Mutating a minibinder against myo-inositol 2-dehydrogenase

The surface covered by the binder combined a proline-rich loop, neighbouring helices bearing acidic and hydrophobic side chains, and loops carrying several tyrosines. It belonged to myo-inositol 2-dehydrogenase from the Terrabacteria group. None of these binders was made or assayed, so all structures and outcomes are predictions.

Target sequence: MRTGQIGELHLVRITSRDPAPPPPEYVAVSGGIFLDMMIHDFDMARYVVGSEVVEVYARGAVRVDPRIGDAGDVDTAVVVLTHEDGTITTIDNSREAVYGYDQRVEAFGSGGMALSDNPLRHAAWVRTPDTTAAEPLPWFFLDRYLPSYRLEWAAFADYVRDGGASPVGTTDGREPVRIGIAATRSLKEGRPVRLDEISSDPA

Starting minibinder, 70 residues: SVYFVRYLLYKAYRMAYYEYKRGGISIDEAIEDLRRAAEELLSDPELSEEEKEVVIKAYNIMRNYLERFR

Predicted complex (target, then binder):
Amino acid sequence: MRTGQIGELHLVRITSRDPAPPPPEYVAVSGGIFLDMMIHDFDMARYVVGSEVVEVYARGAVRVDPRIGDAGDVDTAVVVLTHEDGTITTIDNSREAVYGYDQRVEAFGSGGMALSDNPLRHAAWVRTPDTTAAEPLPWFFLDRYLPSYRLEWAAFADYVRDGGASPVGTTDGREPVRIGIAATRSLKEGRPVRLDEISSDPA
Amino acid sequence: SVYFVRYLLYKAYRMAYYEYKRGGISIDEAIEDLRRAAEELLSDPELSEEEKEVVIKAYNIMRNYLERFR
């Protein structure tokens, strides 16, 4: 597969849907869907696009479990990210996809598109046309060694960006948190929120 | 950060619960998988005290919820 064949990036679409909702008691201490669930998608968007996020617009609803709403959160959300280079990312999340875990990333550019269709659908396995590795990989192999987790996505990002190293690094996860705070504020206030409205050192 | 350690534990929880729901493992196995994930996180000497507290609190909530299915 040749990297960089989709040209200049225009749009990214991320779908992340969980197979089951969290306990309502967890929701109260989780920081909410944007900091507890979508935060991973924010980091993925930054890495694939290779440009920082400057503006966030969020909409959300309670469609799965009213107890999530009672805890002050939503269980269904859509976010639009505007990147500094002009790329737009859209993200949808749901706390319950009855058909199982659903993770998809689509990148659309001036020369084509690339789709990573449920690369984590197997949860603990990798499948290719020539090989199926049906092996449960406990998620905790990803915990302390986040680089290995991100290396799985690096091949997709390299394909999208024509093999270059991402100019957007991660610094202990602060940027995804800032985006999550911006999304939470956007949902609450019903308006786009710029990242420069958010503290550079979030708690 | 506290967000990332919570996310990691939550990821373990939802994987264990999903495998249980689809009949891939027993509820006892799901509870044990969650416990092992929490233990591994807590064994990291580089976690701050705040991060450890978050893991313990989240673990107890998630474990208590899974116990309902025994």

Each design was built on the best one so far, called the baseline, and compared with it. All mutations were in the binder. The first baseline was the starting sequence, which could not be placed reliably on the target.

Design 1. R6Y, L8N and M15F changed three residues of helix 1 whose original contacts were unknown. With these mutations, the design was likely a poorer binder than the baseline and was dropped. It had no reliable placement either, so no contacts could explain the decline.

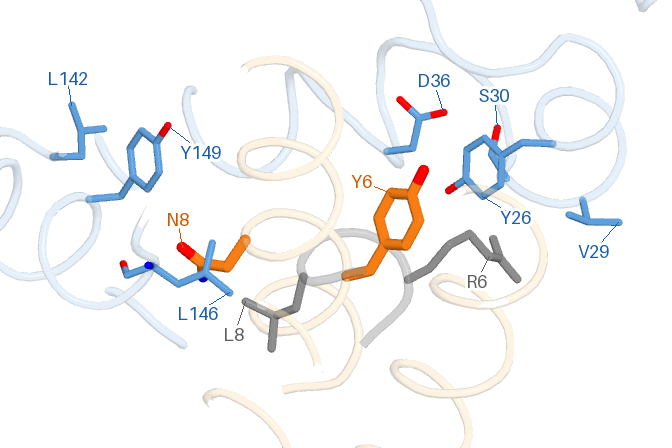
R6Y and L8N near target Y26, D36 and L146, with old side chains in gray, new ones in orange and target residues in blue. Each close-up shows one of several predicted models, with close polar atoms joined by dashes; the discussion ignores those that don't recur across predictions.

Design 2. R14E reversed a charge in helix 1, alongside A37T in helix 2 and D44I in a loop, all positions without assignable contacts. In summary, the predicted change was about neutral, and the baseline stayed. The binder's position on the target remained uncertain.

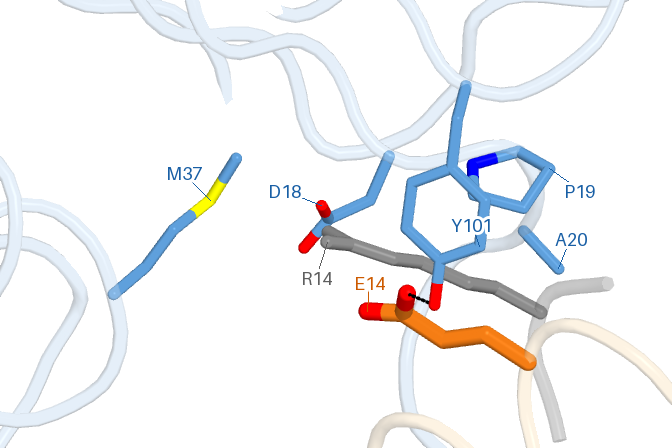
R14E beside target D18, P19 and A20.

Design 3. Y7T, K11R and R14S lay along one face of helix 1, where the old residues had no established partners. The modelled interface was far better than the baseline's, and this design became the baseline. Binder T7 rested against target D36 and H40 and hydrogen-bonded to the D36 backbone. Binder R11 met target H40 and Y145, hydrogen-bonding to the latter, while S14 touched target P19 and bonded to the backbone of target A20. Shorter side chains may have let the helix settle, although no single mutation could be credited.

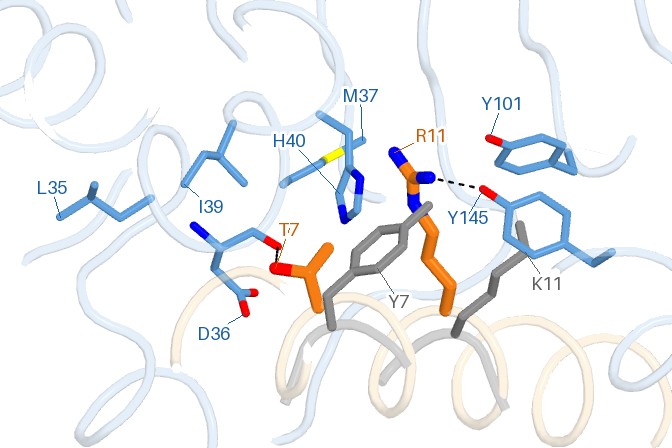
K11R and Y7T with target D36, H40 and Y145.

Design 4. The mutations were F4Y, Y18L, D33F and R36L. Binder F4 had covered target I39, H40, D43 and P176, and Y18 had met target P19 and G100; the two helix 2 residues had no lasting partners. Compared with the baseline, the design showed a large loss of predicted affinity and was discarded. The binder shifted, Y4 kept only target I39 and H40, and L18 kept only target P19. A new contact between binder F33 and target L137 apparently could not offset the thinner packing along helix 1.

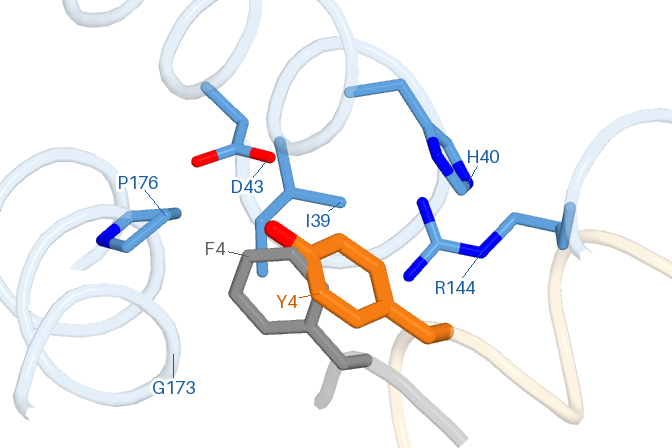
F4Y among target I39, H40, D43 and P176.

Design 5. Y18E, E19V, R36K and I61V spanned all three helices. Binder Y18 had lain on target P19 and G100, and I61 on target E25 and Y26, while the others made no consistent contact. The result was likely a much poorer binder than the baseline, with no dependable binding position. Lost packing at binder positions 18 and 61 was a plausible cause.

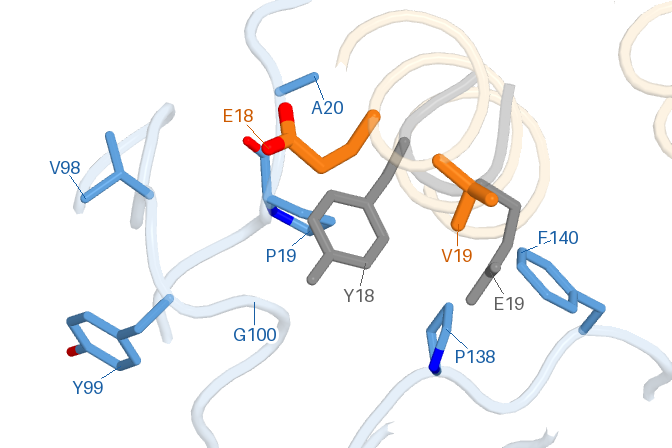
Y18E and E19V near target P19, Y99 and G100.

Design 6. F4D, Y18F, E40L and Y65W came together. Binder F4 had occupied the patch around target I39, Y18 had met target P19 and G100, E40 had grazed target D143, and Y65 had touched target P23. Overall, the prediction was a setback. In a shifted pose, binder F18 kept its partners, L40 reached target L142 and W65 added target P24, but D4 only brushed target H40. Aspartate probably suited this partly hydrophobic patch poorly, especially near the acidic target D43.

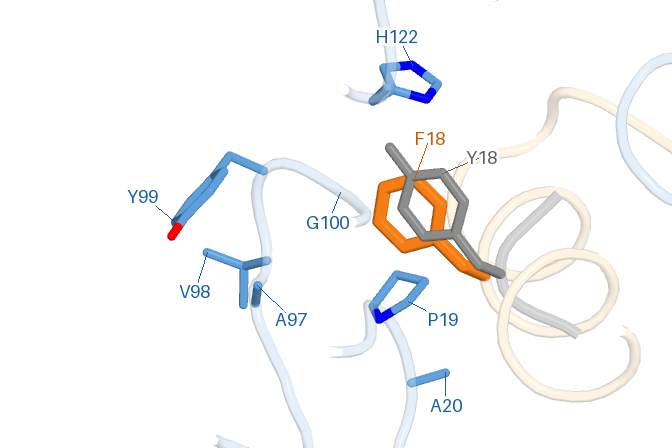
Y18F beside target P19, A20 and G100.

Design 7. The mutations were Y3L, F4V, Y10V and K57N. Binder Y3 had contacted target L35, I39 and V177, F4 had covered the adjoining patch, and K57 had skimmed target V29. Binder Y10 had sat among target D18, P22, Y26 and R95, hydrogen-bonding to the target A20 backbone. The computed interface was worse than the baseline's. Binder L3 lost target V177, V10 retained only target Y26, and V4 and N57 had no stable partners. The smaller aliphatic side chains seemed unable to span what the rings had covered.

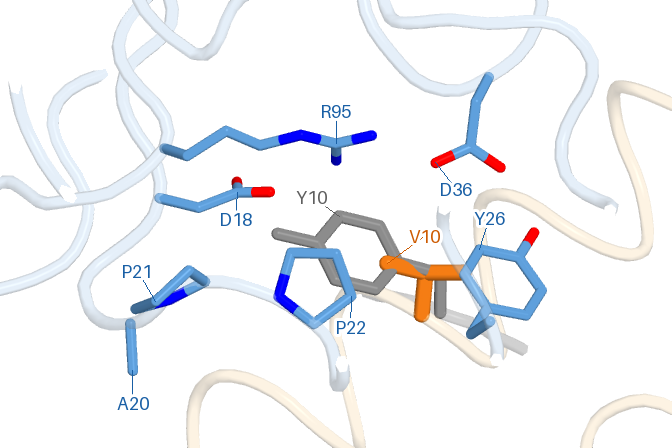
Y10V with target D18, A20, P22, Y26 and R95.

Design 8. Y17L, D33I and I61H altered one residue per helix. Binder Y17 had touched target A20, D33 had no regular partner, and I61 had leaned on target E25 and Y26. Relative to the baseline, predicted affinity fell sharply. Binder L17 still met target A20 and I33 remained unengaged, but H61 made only glancing contacts, and binder Y10 and A58 both lost target Y26. The more polar histidine may have loosened the packing around that target ring.

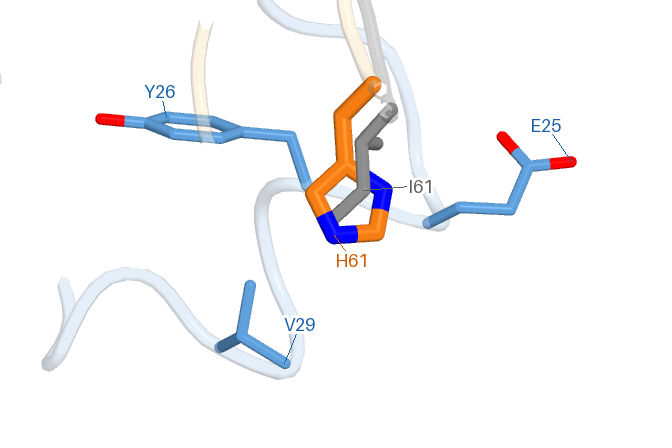
I61H beside target E25, Y26 and V29.

Design 9. L8A, Y10F and R11Y changed the middle of helix 1. Binder L8 had contacted target H40 and L146, while Y10 and R11 had hydrogen-bonded to the target's A20 backbone and Y145, respectively. These mutations likely made a poorer binder than the baseline. Both new rings still lay against the target, but both hydrogen bonds vanished. Binder A8 lost contact, and F4 lost much of its packing. Together these losses probably outweighed a new bond from binder T7 to target H40.

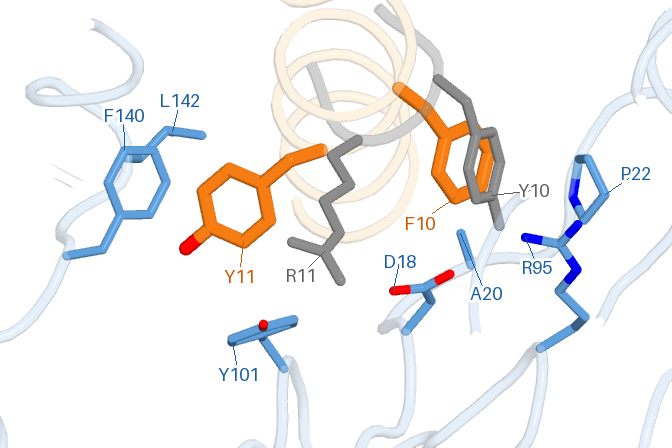
Y10F and R11Y near target D18, A20, P22 and Y101.

Design 10. R11V, S14M and I61V replaced residues that had engaged target H40 and Y145, target P19 and A20, and target E25 and Y26, respectively. The predicted result was a major setback. No trustworthy pose emerged. Shortening two contact residues while enlarging one beside the target loop may have spoiled the fit, but their effects could not be separated.

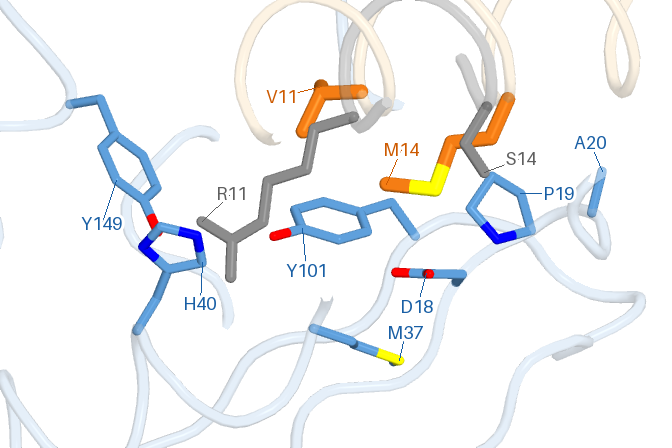
S14M and R11V with target P19, A20, H40 and Y101.

Design 11. T7K, L8T, Y10R and S14L reworked helix 1. Binder T7 had bonded to the target D36 backbone, Y10 and S14 to the target A20 backbone, and L8 had touched target H40 and L146. The interface was likely worse than that of the baseline. The binder moved, and R10 formed salt bridges with target D18 and D36 but approached the positive target R95. Binder K7 met target H40, T8 met target Y145, and L14 met target D18 and A20. Losing the original backbone bonds and much of binder F4's packing may have cost more than the salt bridges returned.

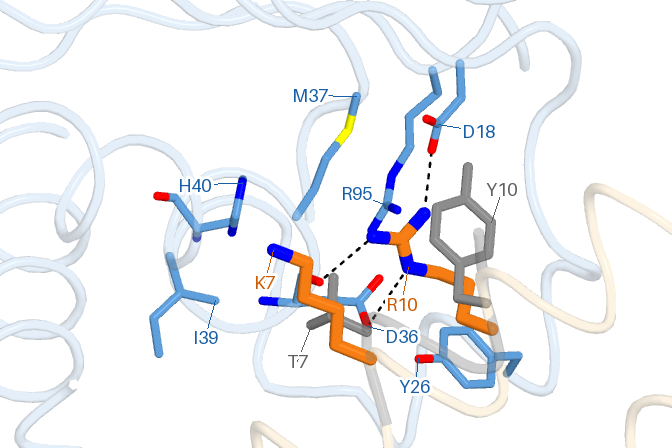
Y10R and T7K among target D18, D36, H40 and R95.

Design 12. R6F, K21V and R36F each removed a positive charge. Binder R6 had lain against target Y26 and bonded to the backbone of target V29 and S30, K21 had paired with target E96, and R36 had no persistent contact. Against the baseline, the design showed a steep drop in expected affinity and could not be placed with confidence. Hydrophobic side chains cannot supply those polar interactions, which may explain the drop.

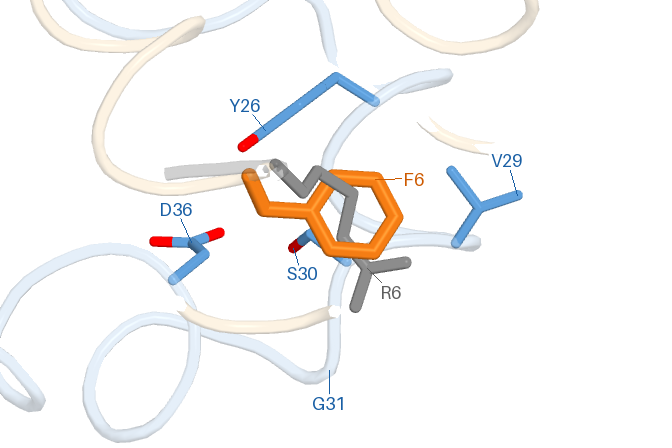
R6F near target Y26, V29, S30 and D36.

Design 13. M15L, E19V and K21S altered the far end of helix 1. Binder M15 had touched target F141, E19 had no fixed partner, and K21 had formed the salt bridge to target E96. The design was likely a far weaker binder than the baseline, and its pose was unresolved. As in design 12, removal of the lysine was a possible cause, though it was not isolated.

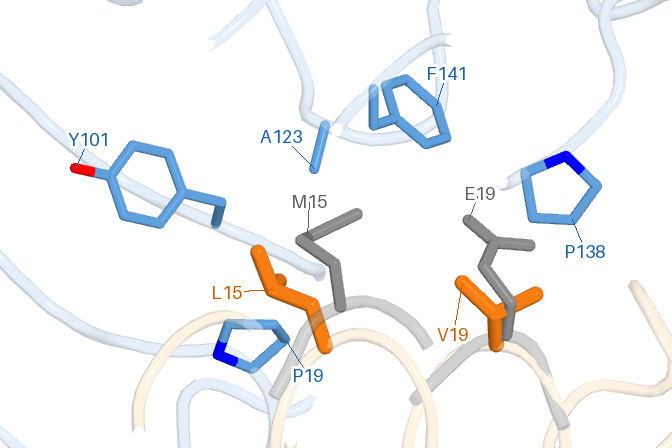
M15L and E19V overlaid on the baseline's pose, near target P19, Y101 and F141.

Design 14. The mutations were R6V, A12E and S14E. Binder R6 had bonded to the backbone of target V29 and S30, A12 had met target L142, and S14 had nestled against target P19 and A20. In sum, the computed outcome was a severe setback, without a credible pose. Removing an arginine and adding glutamates may have been unfavorable on a surface carrying target D18 and D36, and crowding could have contributed.

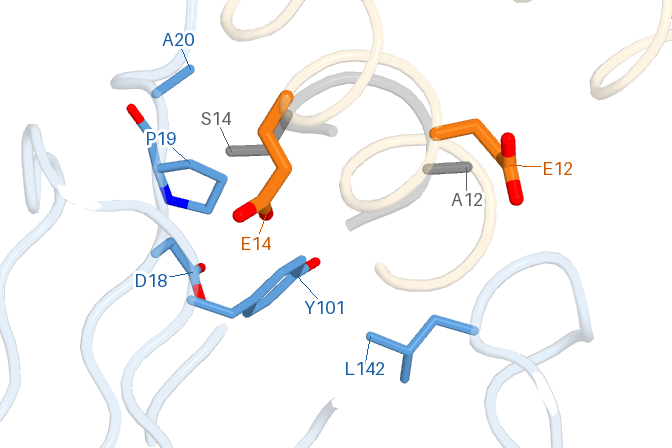
S14E and A12E with target D18, P19, A20 and L142.

Design 15. T7P, Y13M and R68N were combined. Binder T7 had bonded to the target D36 backbone, Y13 had rested on target P23, and R68 in helix 3 had paired with target E25. The modelled interface was worse than the baseline's. Binder P7 stayed against target D36 and H40 without the hydrogen bond, M13 only skirted the target prolines, and N68 lost the salt bridge. Any of these could have mattered, as could proline's tendency to distort helices.

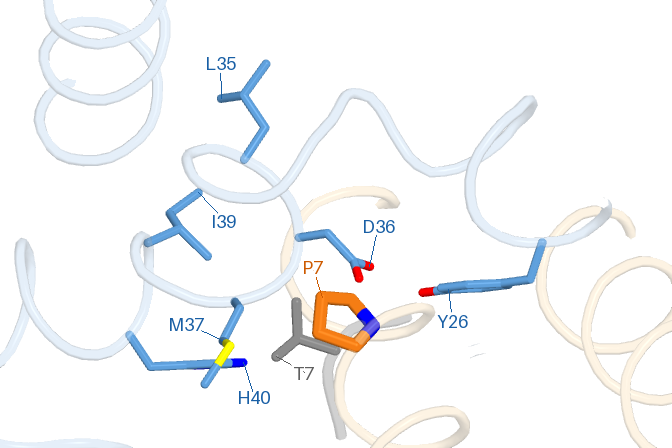
T7P beside target D36, M37 and H40.

Design 16. The mutations were F4W, T7R, G24A and M62F. Binder F4 had covered target I39, H40, D43 and P176, T7 had engaged target D36 and H40, and M62 in helix 3 had touched target Y26; loop residue G24 had no regular contact. Compared with the baseline, the design showed a gain in predicted affinity and replaced it. Binder W4 lay against target H40, Y149 and R150, F62 spanned target P23 and Y26, and A24 stayed unengaged. Binder R7 formed a salt bridge with target D18 and a hydrogen bond to target Y149, despite the nearby positive target R95. Unchanged binder R6 gained a salt bridge to target D36 and a hydrogen bond to target Y26. Larger rings and better charge pairing plausibly helped, but the gain belonged to the whole set.

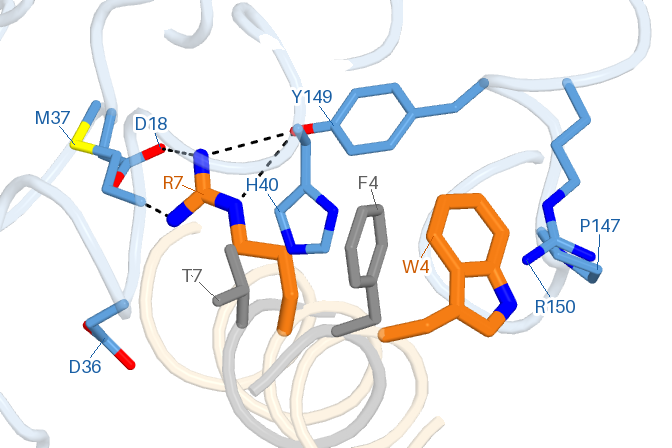
T7R and F4W among target D18, H40, Y149 and R150.

Design 16 was the best overall and was predicted to bind far better than the start. It carried K11R and S14S from design 3, together with F4W, G24A, M62F and an arginine in place of the original Y7.

Final sequence: SVYWVRRLLYRAYSMAYYEYKRGAISIDEAIEDLRRAAEELLSDPELSEEEKEVVIKAYNIFRNYLERFR

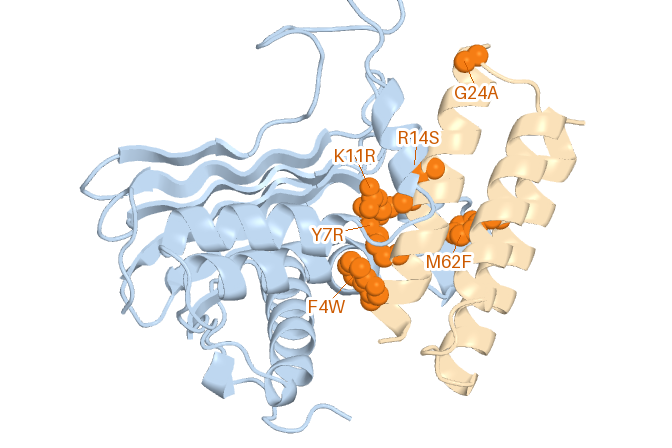
The final complex, with the target in pale blue, the binder in pale orange and side chains that differ from the start as orange spheres.

The predictions favored an interface carried mainly by binder helix 1, with aromatic residues along its length. Binder Y3 covered target L35, I39 and V177, W4 met target H40, Y149 and R150, and Y10, Y13, Y17 and Y18 lined the target's proline-rich loop. Hydroxyl groups appeared useful there, since both Y10 and the small S14 bonded to the target A20 backbone. Positive side chains at binder positions 6, 7 and 21 paired with target D36, D18 and E96, respectively, while binder R11 lay against target Y101 and Y149.

Helix 3 supplied the supporting contacts. The favored design placed hydrophobic I61 and F62 against target Y26, Y65 against target P23 with a hydrogen bond to target R67, and R68 opposite target E25.

The predictions disfavored designs that removed the rings at binder positions 3, 4, 10 or 18, enlarged S14, replaced I61, or took the charge from R6, R11, K21 or R68. New hydrophobic contacts from helix 2 did not rescue designs that had lost packing on helix 1. Because mutations always came in groups, each of these preferences remained an inference.